Mutations in a minibinder against toxin CcdB

A phenylalanine on the last helix of toxin CcdB, from Burkholderiaceae, offers a broad hydrophobic face to this 74-residue helical minibinder. All structures and outcomes here are computed, and none comes from an assay.

Target: MARFDLYKNPSSRSKAISPFLLDVQSDHLGNLISRVVIPLTRVTGNYTASKVAQDLSPIFEIEGEQFVLETPLLGAFRTGDLGPAIGTLKNDQERISAALDCLFGAF

Starting binder: DSEPLRAIKRILSAAEALGDKEYTALFAKAVSLAQAIEDSGDDSPRNRRRSLAALGAGFRFLDTGDLTFTDPDN

Predicted structure:
């Protein structure tokens, strides 16, 4: 379990809309009962956003499909409920960190 | 409630439900400080920056791994 790892969304209620969760928690906190995650929502139809909205909620390609990172919807999940990592967005960490900075201001 | 404040309140509620005492303590401090600033009624850009700084202090652990909350205004 590493920062920026991808997981299947374990929630049967929301996984049709947001099939993946992104782990944004520091690797230094590997022993906590919770992890902070952000849902990735499938982009359907014509998604159009301002530049500011694209900085806050960037789009990533996963398995050939586009997903928007819903940064304002970050949440905590029980660590044991996340299952195995199915991928990673670590190569995109700068865009993800910028989205978090956008949510909380630059500082 | 601003969007960042709503986000932290959601995580605080989840941490409480999961029994995560460390997250609960951290996020409660961040929420309390930011809520007090937003409830002041001062909508100045300076006060907006202070509120966001308080919320950001509650999320510095995402990068640092340090669960200690430090008031950015000290």

That phenylalanine is target F104, initially covered by binder P4, I8 and F59. The binder's first helix also runs along target P72 to R78, and the end of its third meets target R3 and S26. Each step mutates the parent, meaning the best binder so far.

Step 1. I11->K, E22->H and D63->S come together. Binder I11 rests on target L74 and G75, E22 grazes target L32, and D63 forms a salt bridge with target R3. The set is predicted to be unfavorable for binding, and no reliable pose emerges. Burying a lysine or losing the bridge could be responsible.

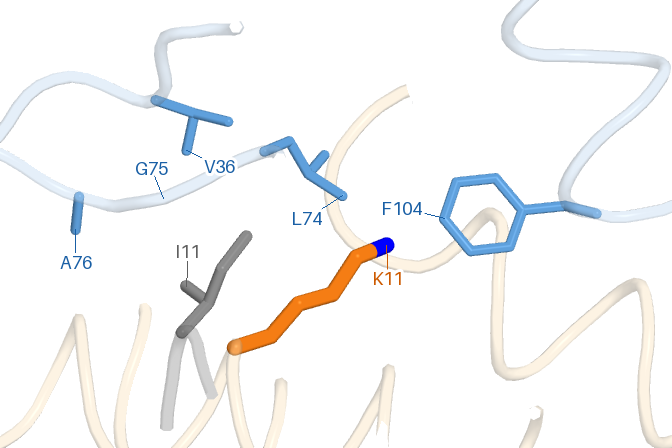
I11->K laid onto the parent's pose, with the old side chain gray, the new one orange, and target residues including L74 and G75 blue. These views use one predicted model apiece and draw its polar contacts as dashes; the text follows the consensus of the predictions, so the two can differ.

Step 2. This variant carries L52->F, F59->Y and G65->N. Binder F59 lies against target L74 and F104, while L52 skims target F104 and G105, and G65 the target loop around H28. In prediction it underperforms the parent. There is no dependable pose, though added bulk at any of these sites might crowd the interface.

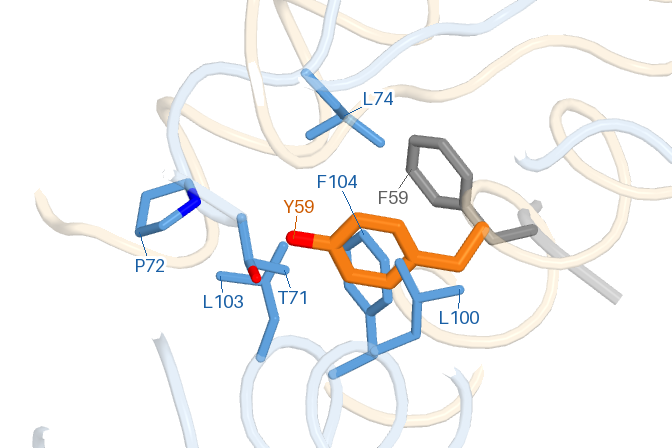
F59->Y laid onto the parent's pose, near target L74, L100, L103 and F104.

Step 3. The third helix is changed by L55->M and F59->R, where the leucine brushes target F104 and the phenylalanine contacts target L74 and F104. Predicted binding is enhanced, and this becomes the parent. The methionine stays peripheral, but the arginine salt-bridges target D101, hydrogen-bonds to S97 and lies along L100 and F104. That pairing of a charged tip with an aliphatic stem probably outweighs repulsion from nearby target R3, although the mutations are not separated.

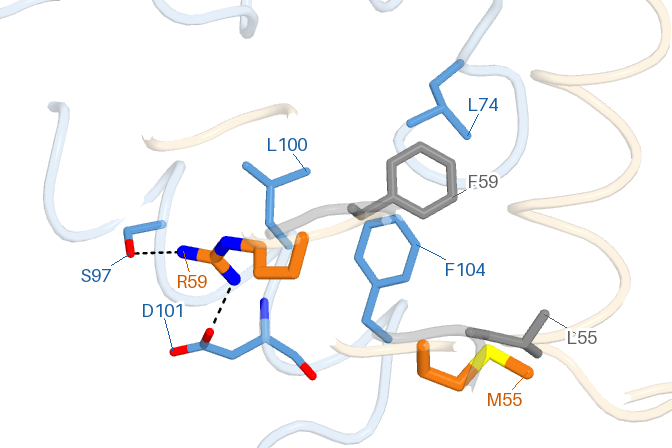
F59->R and L55->M with target S97, L100, D101 and F104.

Step 4. L62->E replaces a leucine that sits against target V36 and F104, its backbone hydrogen-bonded to target R3 and S26. The mutation is predicted to be severely detrimental, leaving no trustworthy pose. A carboxylate presumably gives up its water here with little in return.

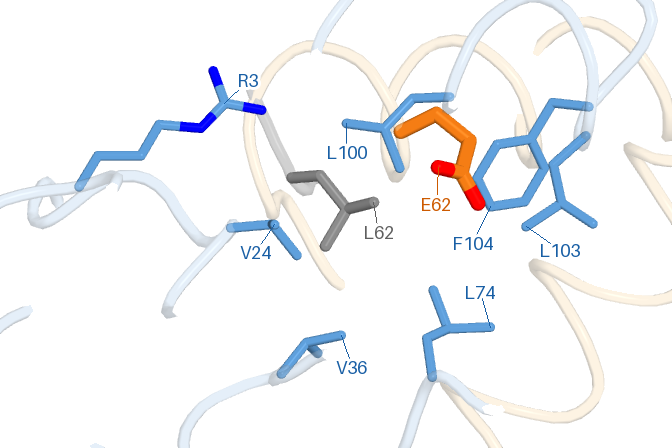
L62->E laid onto the parent's pose, among target V24, V36, L100 and F104.

Step 5. Next come I8->L, L18->A and Y23->V. Binder I8 grazes target F104, L18 covers target A76 to R78, and Y23 touches target L32 while hydrogen-bonding to Q25 and the S34 backbone. Modelled binding is weaker than in the parent. The binder docks differently, with L8 and A18 disengaged and V23 just reaching target R13 and I17. Trimming two large side chains together may undermine the original pose.

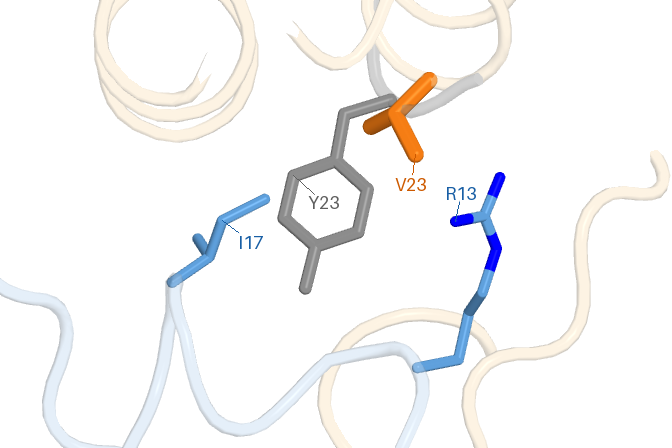
Y23->V near target R13 and I17, with the parent laid onto the variant's pose.

Step 6. E22->D shortens a second-helix glutamate that leans on target L32. With it, the binder is expected to bind about as before, and the parent stays. The aspartate makes no lasting contact, suggesting that this one matters little.

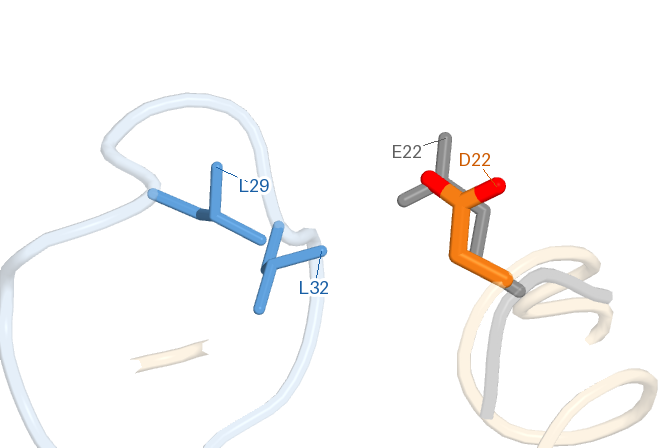
E22->D beside target L29 and L32.

Step 7. E3->L alters the start of the first helix, where the glutamate only skims target L56, P72 and L103. The mutation is computed to be favorable for binding and is carried forward. Leucine settles against those same residues, probably because a nonpolar patch accepts it more readily than a charge.

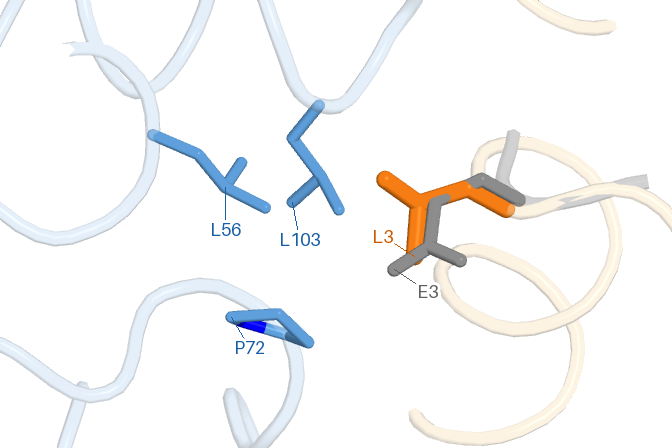
E3->L with target L56, P72 and L103.

Step 8. Here the binder carries L3->F, on that same patch, and L52->W, replacing a leucine now against target F107. It underperforms the parent in modelled binding. The phenylalanine keeps target L56 and P72 but loses L103, and the tryptophan shifts to target A106. Either ring may fit less well than leucine.

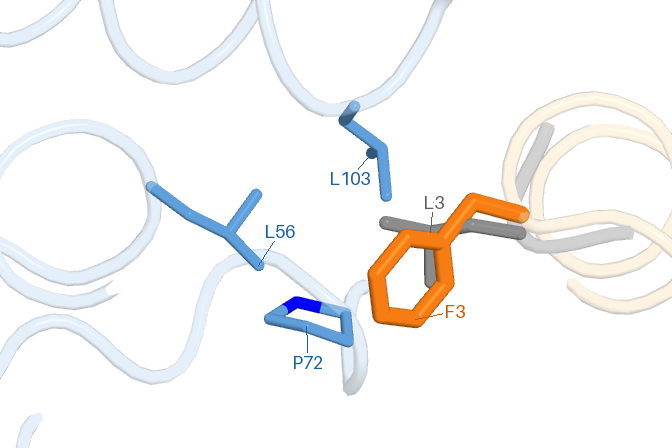
L3->F with target L56, P72 and L103.

Step 9. The mutations are I11->D, Y23->I and M55->L. Binder I11 contacts target L74, Y23 engages target Q25, L32, S34 and V36, and M55 brushes target F104. What follows is a large predicted impairment, with no reliable pose. I suspect the aspartate, another charge at hydrophobic position 11, but it is not tested alone.

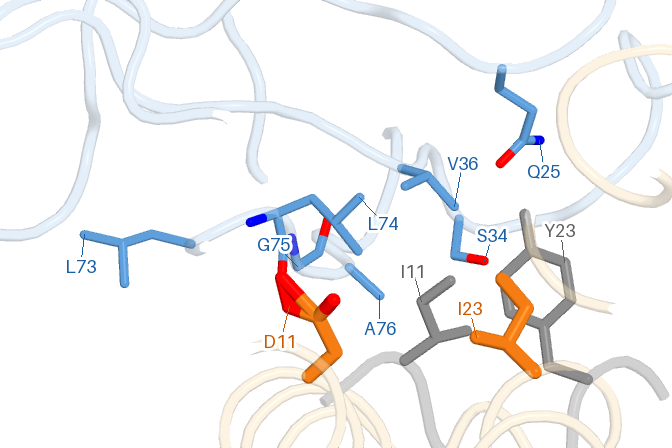
Y23->I and I11->D with target Q25, S34, V36 and L74.

Step 10. R59->D reverses the charge of the arginine that engages target S97, L100, D101 and F104. It is predicted to be highly detrimental to binding, and the complex cannot be placed with confidence. Aspartate would likely repel target D101, and it lacks the long stem that covers the hydrophobic neighbours.

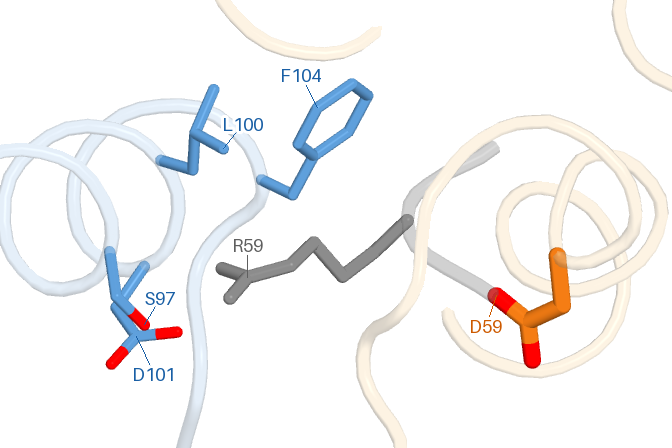
R59->D laid onto the parent's pose, near target S97, L100, D101 and F104.

Step 11. D20->L, L62->W and D63->Q are combined. Binder D20, in a loop, touches target I33 and hydrogen-bonds to S34; L62 sits on target V36 and F104; D63 pairs with target R3. The computed association is far weaker than the parent's, with no dependable pose. An oversized tryptophan and lost polar interactions are both plausible causes.

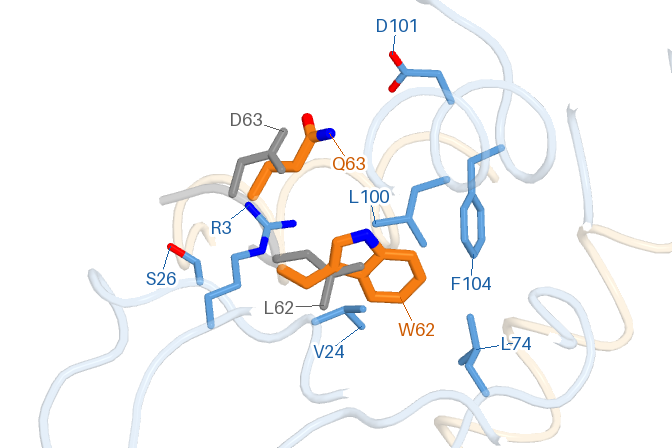
L62->W and D63->Q with target R3, V24, S26 and F104.

Step 12. L3->R, A14->R and L18->A all fall in the first helix. Binder L3 covers target L56, P72 and L103, A14 meets target A76, and L18 spans target A76 to R78. With these, the binder is expected to bind less avidly. Both arginines keep their predecessors' partners, but the alanine reaches only target R78. That lost packing, or charge on the nonpolar patch, may be the cost.

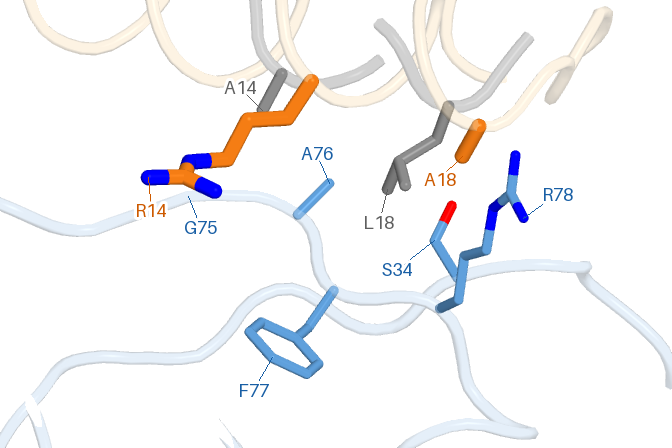
L18->A and A14->R with target A76, F77 and R78.

Step 13. R10->V, D20->W and R59->Y replace three charged residues. Binder R10 lies on target L73 and hydrogen-bonds to the L74 backbone, D20 holds target I33 and S34, and R59 bridges to target D101. The combination is unfavorable for predicted binding. The valine contacts target L74 to A76, the tryptophan finds target L29, and the tyrosine hydrogen-bonds to target D101 while covering L100 and F104. The new packing may not repay the lost salt bridge and hydrogen bonds.

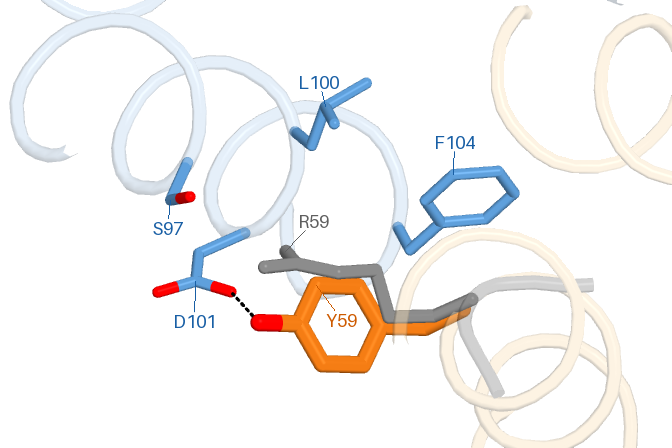
R59->Y with target S97, L100, D101 and F104.

Step 14. This binder carries I8->L and A14->S, at first-helix residues resting on target F104 and A76 respectively. It far outperforms the parent in prediction and replaces it. The leucine stays on target F104, while the serine touches target G75 and A76 and hydrogen-bonds to the A76 backbone. Binder D20, E22 and Y23 also pick up target N31. A small hydroxyl satisfying the strand's backbone is an attractive explanation, though the leucine may contribute.

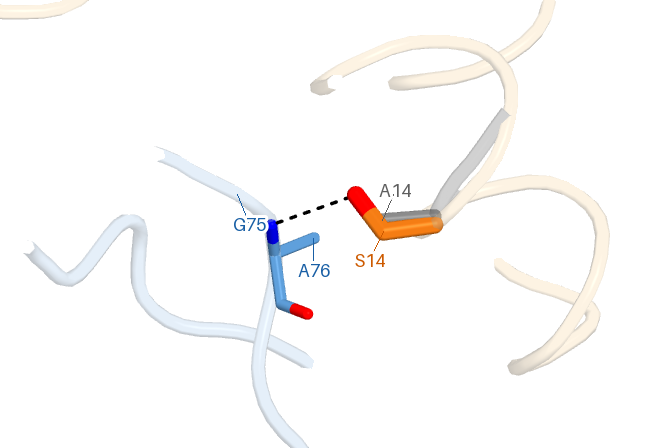
A14->S beside target G75 and A76.

Step 15. The binder is changed by D63->Q alone, at the aspartate paired with target R3. Modelled binding is impaired. The glutamine makes a backbone hydrogen bond to target S26 but no salt bridge, and binder R59 loses a hydrogen bond to target S97. The negative charge appears to matter here.

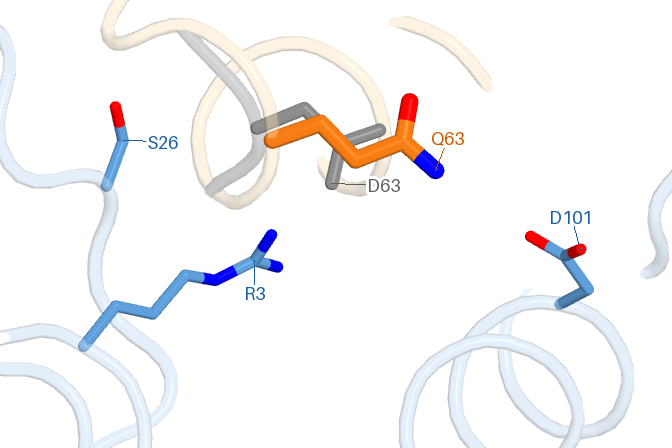
D63->Q with target R3, S26 and D101.

Step 16. R10->Y, D20->H and L62->W alter the residues holding, respectively, target L73 and L74, target N31, I33 and S34, and target V36 and F104. Together they are predicted to be strongly detrimental, and no convincing pose results. Step 11 shares the tryptophan, which suggests crowding, but it also mutates binder D20.

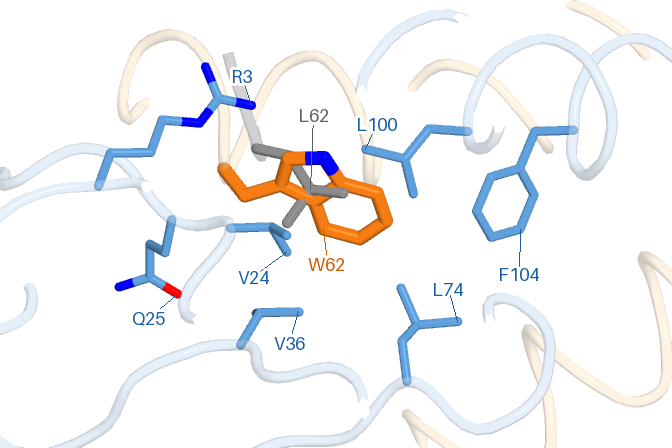
L62->W among target V24, V36, L74, L100 and F104.

Step 17. L52->R replaces a third-helix leucine that by now has no persistent target contact. Predicted binding is stronger than in the parent, so the mutation is kept. The arginine makes no steady contact either. Elsewhere, binder I11 gains target V36, and Y23 trades target Q25 for S34. The contacts do not clearly explain the gain.

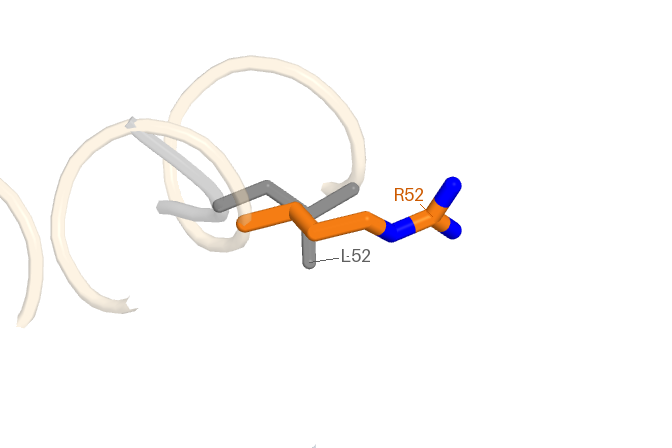
L52->R, with no target residue close enough to be drawn.

Step 18. R10->W, M55->L and R59->M come next. Binder R10 hydrogen-bonds along the backbone of target P72 to L74, M55 grazes target F104, and R59 engages target S97 and D101. With these, the binder is expected to bind far less avidly. The tryptophan holds only target L73, and the leucine remains marginal. The methionine preserves packing on target L100 and F104 without the polar bonds, so losing the arginine tips is the likely problem.

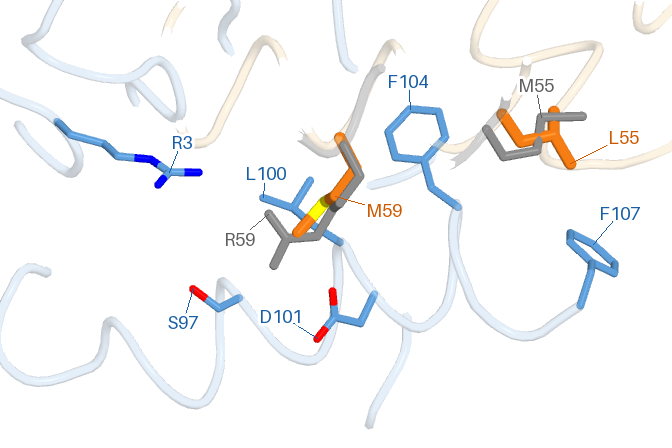
R59->M and M55->L with target S97, L100, D101, F104 and F107.

Step 19. L18->I, D20->E and Y23->V surround the binder's first loop. Binder L18 covers target A76 to R78, D20 contacts target I33 and S34, and Y23 hydrogen-bonds to target S34. The set is favorable for computed binding and is carried forward. The isoleucine adds target I33 and S34, the glutamate reaches target L32 and hydrogen-bonds to the I33 backbone, and the valine only skims the surface. Valine also appears in step 5, so it may be tolerated when position 18 keeps its bulk.

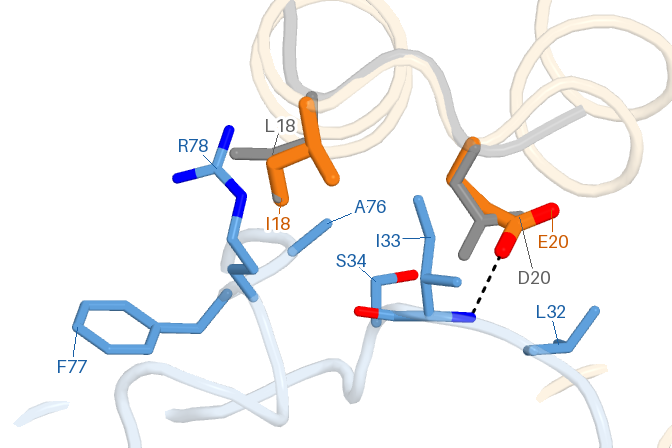
L18->I and D20->E with target L32 to S34 and A76 to R78.

The step 19 design is the best overall, predicted to bind far better than the start and with a confidently modelled interface. It carries E3->L, I8->L, A14->S, L18->I, D20->E, Y23->V, L52->R, L55->M and F59->R.

Final binder: DSLPLRALKRILSSAEAIGEKEVTALFAKAVSLAQAIEDSGDDSPRNRRRSRAAMGAGRRFLDTGDLTFTDPDN

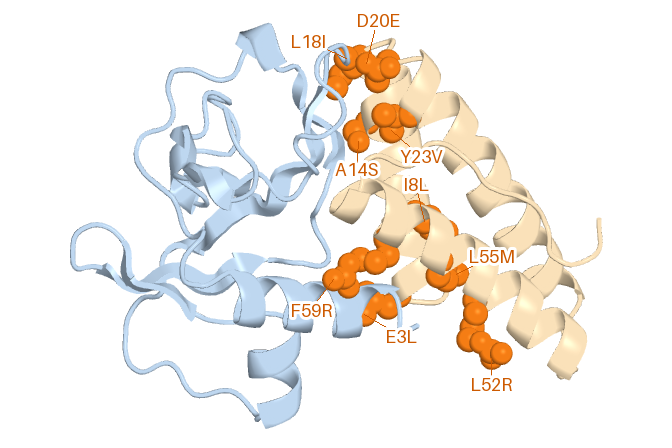
The final complex, with the target pale blue, the binder pale orange and side chains that differ from the start as orange spheres.

The predictions favor a binder that covers this target's hydrophobic surface with mostly aliphatic side chains: leucine at 3 for target L56, P72 and L103, leucines at 8 and 62 around target F104, isoleucine at 11 for target L74, and isoleucine or leucine at 18 for target A76 to R78. Beside these they favor complementary charges, with arginine at 59 for target D101 and aspartate at 63 for target R3. Arginine at 10, serine at 14 and an acidic residue at 20 supply hydrogen bonds to the target backbone, while arginine at 52 helps for no evident reason.

The clearest things to avoid are an acid at binder position 59 or 62 and loss of the charge at 63. Combined mutations argue, less firmly, against a charge at 11, tryptophan at 62, alanine at 18, a ring or charge at 3, and uncharged replacements for the arginines at 10 and 59.